Side-chain substitutions in a minibinder against an antitoxin protein

The binder covers a largely helical surface where exposed valines and leucines lie among glutamines, glutamates and arginines. This surface belongs to an Actinomycetes protein containing an antitoxin Xre/MbcA/ParS-like toxin-binding domain. All structures and binding outcomes here are predicted by computation rather than measured.

Target sequence: MTGDESPAETSERLAAWLERLGLADQLGAAGLPTLHRDGDGHARWTDPRTGEPLGADQLADLDRLLHAEGDEPEHAVPVPLVQLAQQARVRAELVASPWHDYASLAALRGATLEATRFDVHKAAGAHRLLVVSREQAMVPAFQLDAAGRVRDELAAVLTTLLEAGTDPWRAWAWLTRPAALLGGLVPEQAAADPETTDLVHHVAVRLAERATATG

Starting minibinder, 70 residues: SKDEEILRRIILLVLEKLYGVKKENLKGYAEVIEKYSGEELVKLLKKLFSNSGRPVDVKEYFEEVKSELN

Co-folded model of the target and the binder:
């Protein structure tokens, strides 16, 4: 805390800091109080649970939460928030990409809803199909061929990651986004290329080993 | 110093590549860390690697930054 800072000064300092870092627009996705600048340019903070303005004590708590102990508030990089905002952004992008619920997968496969639900549960339990559960089961489309079956070139990679207990959201993100350990290649695409498929499998084994070790 | 400039560039590269910070937002991070001491830069970099929870090849980041400065 910087001593005699008023709540209005705290409000503006936090707002300017997060805006400078491009984090202000990510607060809602991270489940934090949201920021809006009114017509006079004053920072206004809203409690996400109630929709009401943030009180002075809540603002002070937010300030403390966003700053690492031992760093100056004005100069801190809020590493946990950067991570959380990135995770929320990635999840939003994944959900916006193609995926199937049971009904749409059943239609793709030409099967009944009941048969599809059973087959998906069985395949997920056997670590052969990536399924993400939130409010409903989501089957990411990248892993499927035109008939709604797992792509042959991904089968071993999926089994490797899922048997190790890799978080399904992390597996989805890794497979569909540029991967640093692959020099920026997208793993699900690189798996289809004979020149890179062995590298994808190697990196998947490395990721699986780390997931098992952290256990 | 030269070492501090290397550390600052590595931090920005880590933020971009590991944390997914968009290029247009890196300027703000550069401004925030401009006044960091070498000790603070090392602490921040360690925090970024430990907080990521992912295997990281630190040498890769150092090599990329060195090639950019040369």

In the starting model, the binder's Y19, Y29, L44 and L48 cover a patch formed by target V77, V79 and V82, while binder P55 rests against target L207 and R210. Each trial makes substitutions in the best design so far, called the reference, and is judged against it.

Trial 1 makes K17R in helix 1 and R54E in the loop after helix 3, and predicted affinity is much higher. Position 17 has no stable target contact with either side chain. Binder R54 only grazes target R170 and R210, whereas E54 hydrogen-bonds to the backbone of target A180. Removing a positive charge near arginines while adding a hydrogen-bond acceptor is a plausible explanation, though the two substitutions are not tested apart. Both enter the reference.

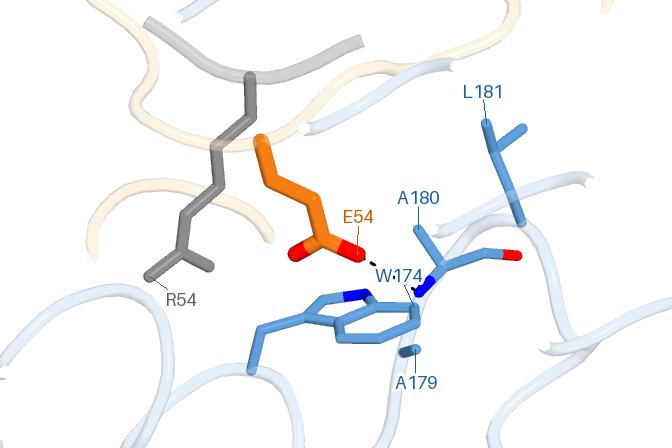
R54E near target W174, A180 and L181, with the old binder laid onto the new pose; the old side chain is gray, the new one orange and target residues blue. Only one of the repeated predictions is pictured each time, with dashes for its possible hydrogen bonds; only those that persist from model to model count as bonds in the text.

Trial 2, N51L in helix 3 with E54N, lowers predicted affinity. Leucine keeps the backbone hydrogen bond from position 51 to target Q83 but loses the packing on target V79. N54, shorter than glutamate and neutral, no longer holds the target's A180 backbone. Either loss could matter, and the reference stands.

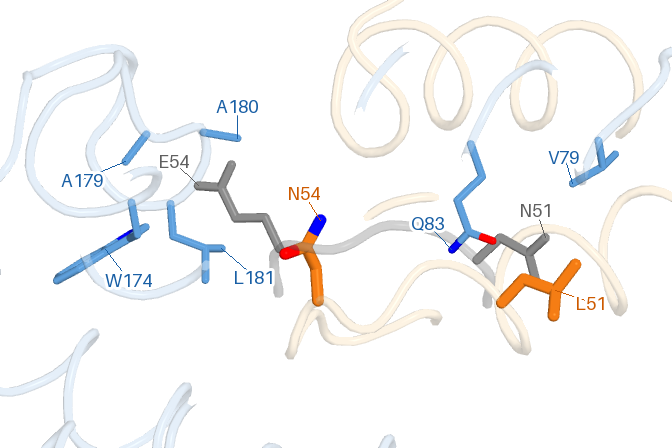
N51L and E54N with target V79, Q83, A180 and L181.

In trial 3, Y19M in helix 1 and E54P give a much lower predicted affinity. In the reference, binder Y19 lies against target V82 and Q83, and its backbone bonds to target R89. The variant cannot be placed reliably, so its contacts are unknown. Chemically, it gives up both an aromatic ring and the carboxylate at 54.

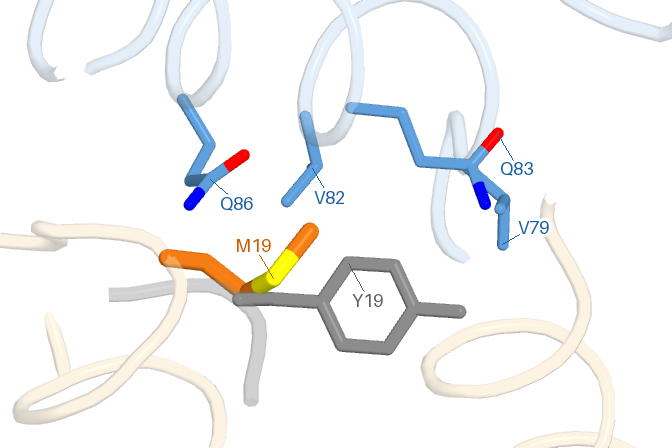
Y19M beside target V79, V82, Q83 and Q86.

Trial 4 pairs Y19T with G20S in the adjoining loop, and predicted affinity falls sharply. Threonine touches target V82 and Q86, but both substituted positions lose their backbone hydrogen bonds to target R89. A small branched side chain may be a poor replacement for the ring, and serine may resist a turn that glycine adopts easily.

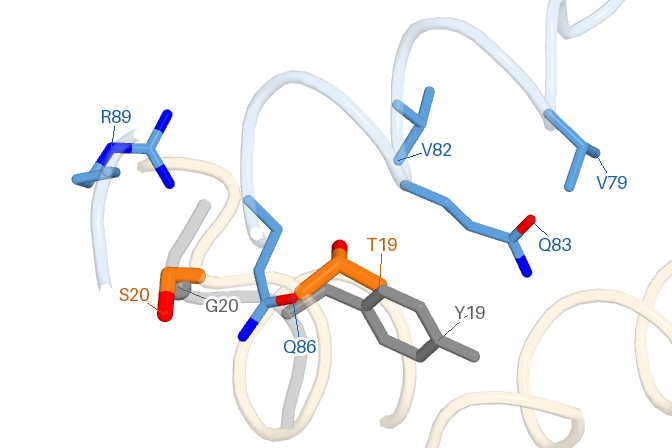
Y19T and G20S with target V82, Q83, Q86 and R89.

With Y19E and the loop substitution D57R, trial 5 also has far lower predicted affinity. E19 keeps only the contact with target V82, putting a charge against a nonpolar side chain, which is probably costly. Binder D57 just brushes target L181, and R57 finds no lasting partner.

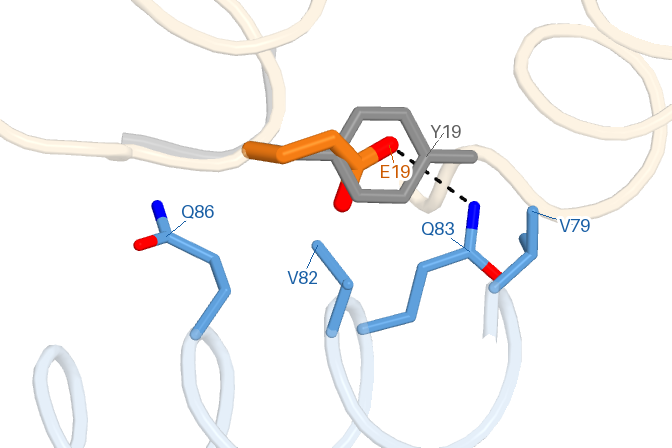
Y19E among target V79, V82, Q83 and Q86.

Trial 6 introduces N25T in helix 2 and Y36F in the following loop; predicted affinity is much lower. Binder N25 sits against target G22, which threonine scarcely reaches. Binder Y36 contacts target P73 and hydrogen-bonds to the target's V77 backbone, while phenylalanine, lacking the hydroxyl, lies on target H75 instead. The bond from binder G20 to target R89 also disappears, suggesting a wider shift.

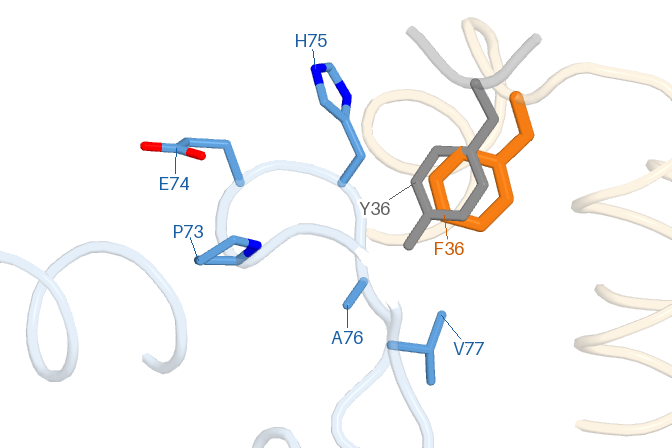
Y36F alongside target P73, H75 and V77.

Trial 7 combines I33F in helix 2 with G53W in the loop after helix 3, and predicted affinity drops a long way. Position 33 remains in marginal contact with target V77. Tryptophan gains packing on target R170 and A173, where glycine hardly touched the target. These contacts do not explain the loss, though added bulk might strain the binder's loop or core.

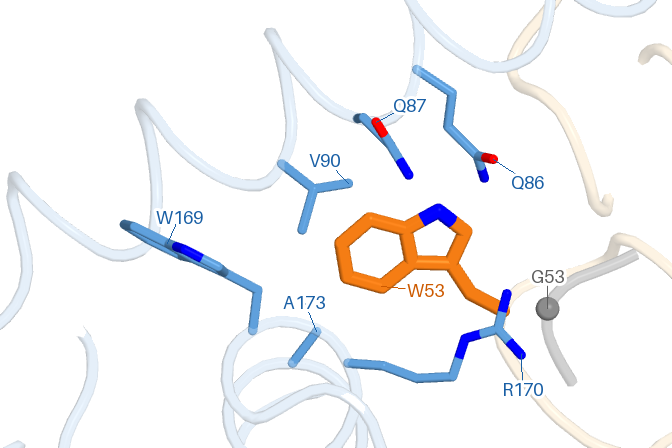
G53W near target W169, R170 and A173.

In trial 8, N25T with K47L in helix 3 leaves predicted affinity much lower. The reference's K47 lies on target V79 and forms a salt bridge with target E69. Leucine cannot supply that charge pairing, but the variant has no dependable modelled pose, and N25T may share the blame.

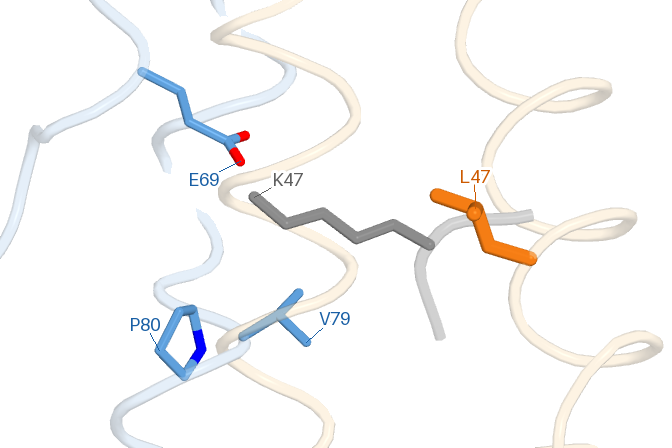
K47L near target E69, V79 and P80, with the variant laid onto the earlier design's pose.

Trial 9 makes Y36F and E54R, for a far lower predicted affinity. Its placement on the target is also uncertain. The substitutions remove the groups that bond to the target backbone at V77 and A180, and position 54 regains a positive charge that nearby target arginines may repel. The reference is still the design from trial 1.

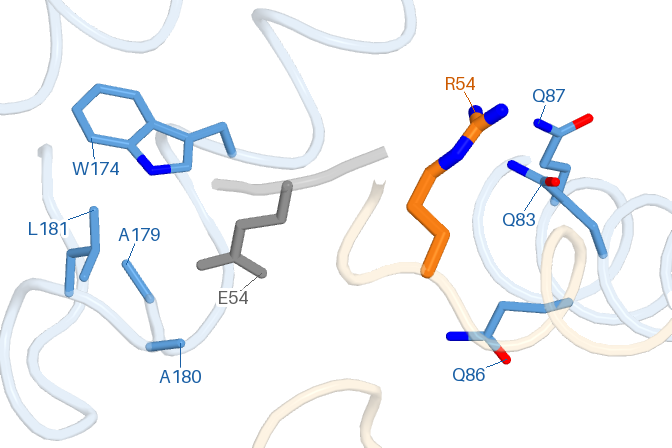
E54R near target W174, A180 and L181, with the variant laid onto the earlier design's pose.

Trial 10 makes Y19F and Y36M, and predicted affinity is higher. F19 preserves the packing on target V82 and Q83 and the backbone bond to target R89, so the tyrosine hydroxyl appears dispensable here. M36 trades the contacts with target P73 and V77 for packing on target E74. Binder K43 gains a salt bridge to that same glutamate, and binder E54 settles against target A180. These gains may outweigh the lost hydrogen bond, although neither substitution can be credited alone. Both are carried forward.

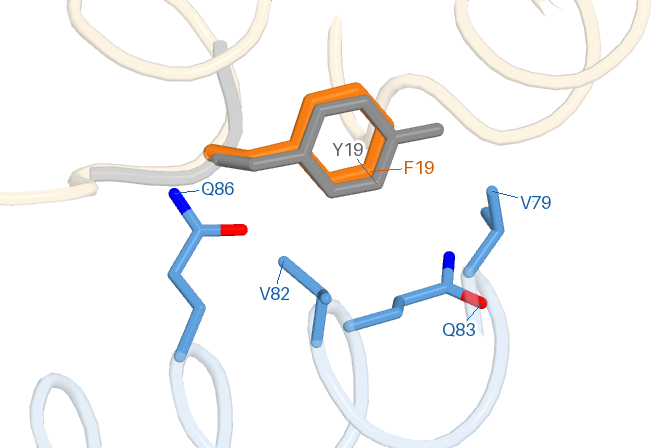
Y19F against target V79, V82, Q83 and Q86.

Trial 11 tries N25R and K47Q, which lower predicted affinity relative to the new reference. Arginine maintains the contact with target G22. Glutamine still lies against target E69 and V79, but being neutral it loses the salt bridge. As in trial 8, the result suggests that charge at 47 is useful, with the caveat that position 25 changes both times.

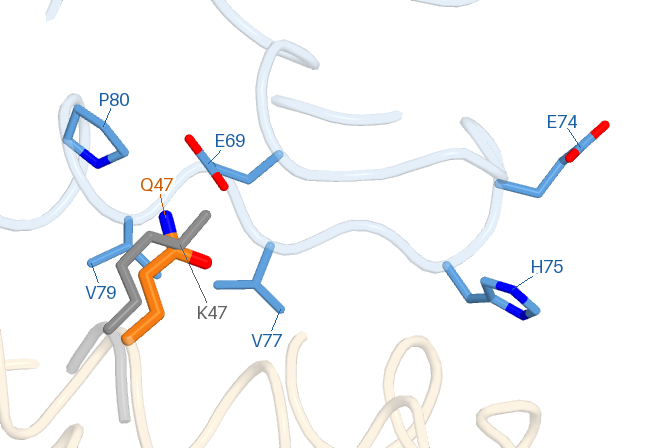
K47Q with target E69, E74 and V79.

F19M and the helix 2 substitution Y29T bring predicted affinity down in trial 12. Binder Y29 spans target L21, V77 and V82; threonine hydrogen-bonds to the L21 backbone but loses that packing. M19 keeps target V82, exchanges target Q83 for L23 and Q26, and loses its bond to target R89. The binder seems to sit differently without its two rings.

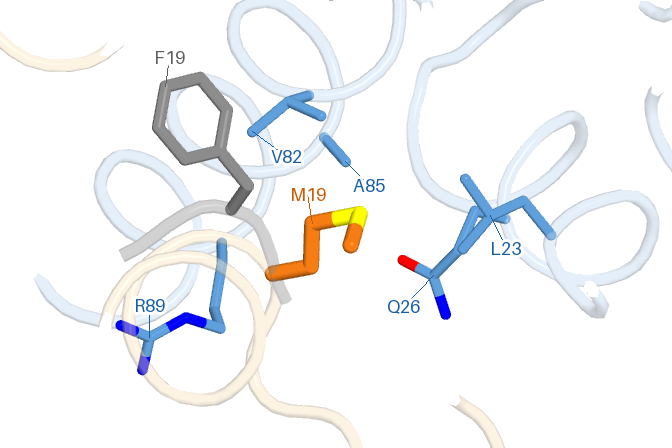
F19M near target L23, Q26 and V82, with the old binder laid onto the new pose.

For trial 13, Y29V with D57Y, predicted affinity is lower as well. Valine touches target L21 and L23, but gives up tyrosine's hydrogen bond and its reach to target V77 and V82. Y57 makes no consistent contact. Being nonpolar is apparently not enough at position 29.

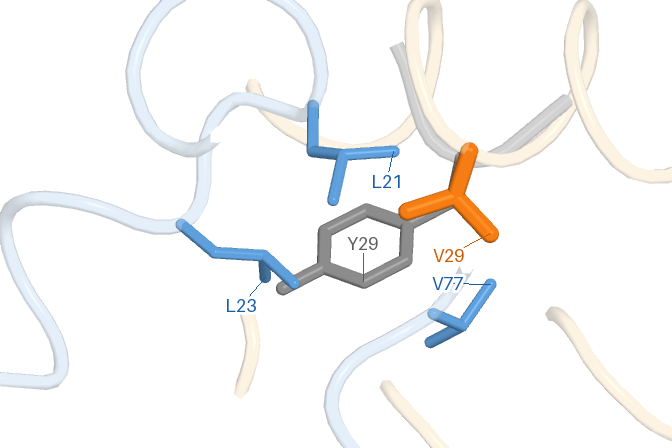
Y29V near target L21, L23 and V77, with the old binder laid onto the new pose.

Trial 14 joins V32I in helix 2 to D57I, and the result is a much lower predicted affinity. Binder V32 rests on target A76 in the reference, while binder D57 is peripheral. An extra methyl group at 32 might crowd the fit, but without a trustworthy pose the cause stays open.

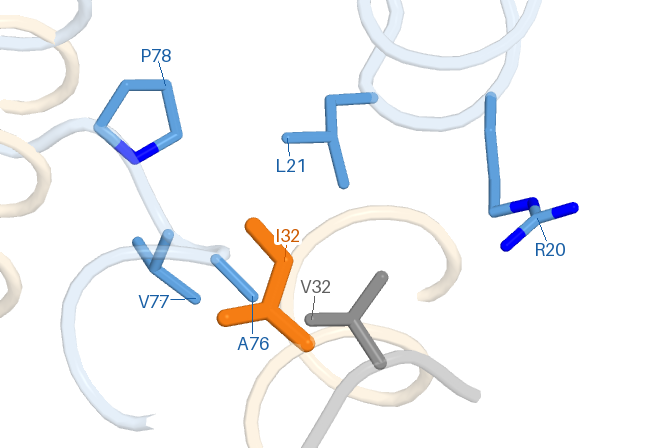
V32I near target L21, A76 and V77, with the variant laid onto the earlier design's pose.

In trial 15, L44I in helix 3 and S52Q just beyond it lower predicted affinity greatly. Isoleucine contacts target V77 just as leucine does. The backbone bond from binder S52 to target R210 gives way to glancing contacts, and binder G20 and N51 lose their hydrogen bonds too. New backbone bonds from binder K47 and S50 to target Q83 seem not to compensate.

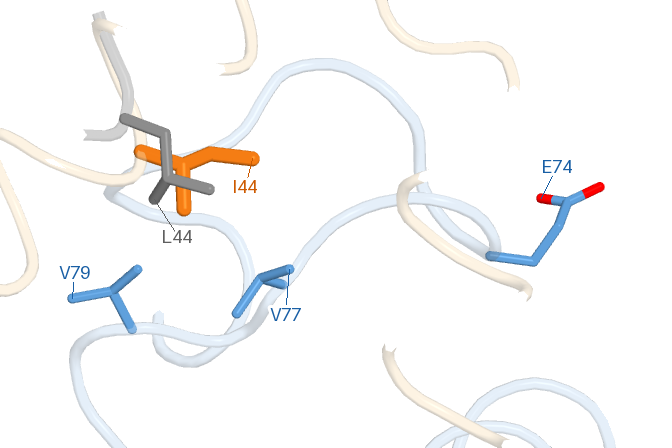
L44I beside target E74, V77 and V79.

The best design overall is that of trial 10, carrying K17R, Y19F, Y36M and R54E. Its predicted affinity is much higher than the starting design's, and its interface is modelled with confidence.

Final sequence: SKDEEILRRIILLVLERLFGVKKENLKGYAEVIEKMSGEELVKLLKKLFSNSGEPVDVKEYFEEVKSELN

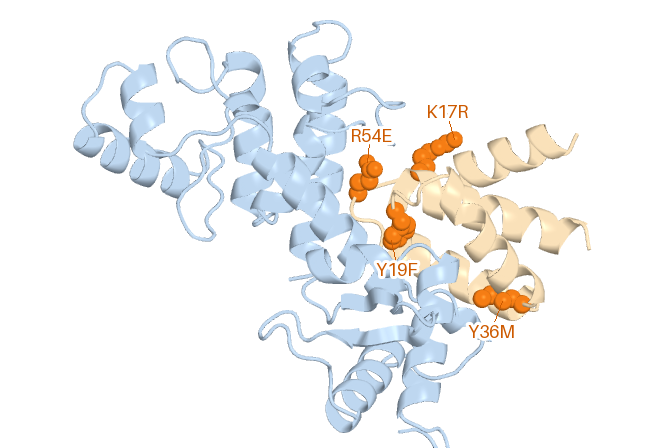
The final complex, with the target pale blue, the binder pale orange and the side chains of K17R, Y19F, Y36M and R54E as orange spheres.

Because substitutions come in pairs, preferences at single positions are inferences. The predictions favor a nonpolar center on the binder: phenylalanine at 19 over target V82 and Q83, tyrosine at 29 across target L21, V77 and V82, and leucines at 44 and 48 on target V77 and V79. Around it they favor lysines at 43 and 47 opposite target E74 and E69, methionine at 36 beside target E74, and glutamate at 54 to bond with the target's A180 backbone.

The predictions disfavor designs that remove the rings at binder positions 19 or 29, neutralize 47, or replace the glutamate at 54. They also favor keeping the binder's compact G20, V32, S52 and G53, since every variant that enlarges one of them has much lower predicted affinity.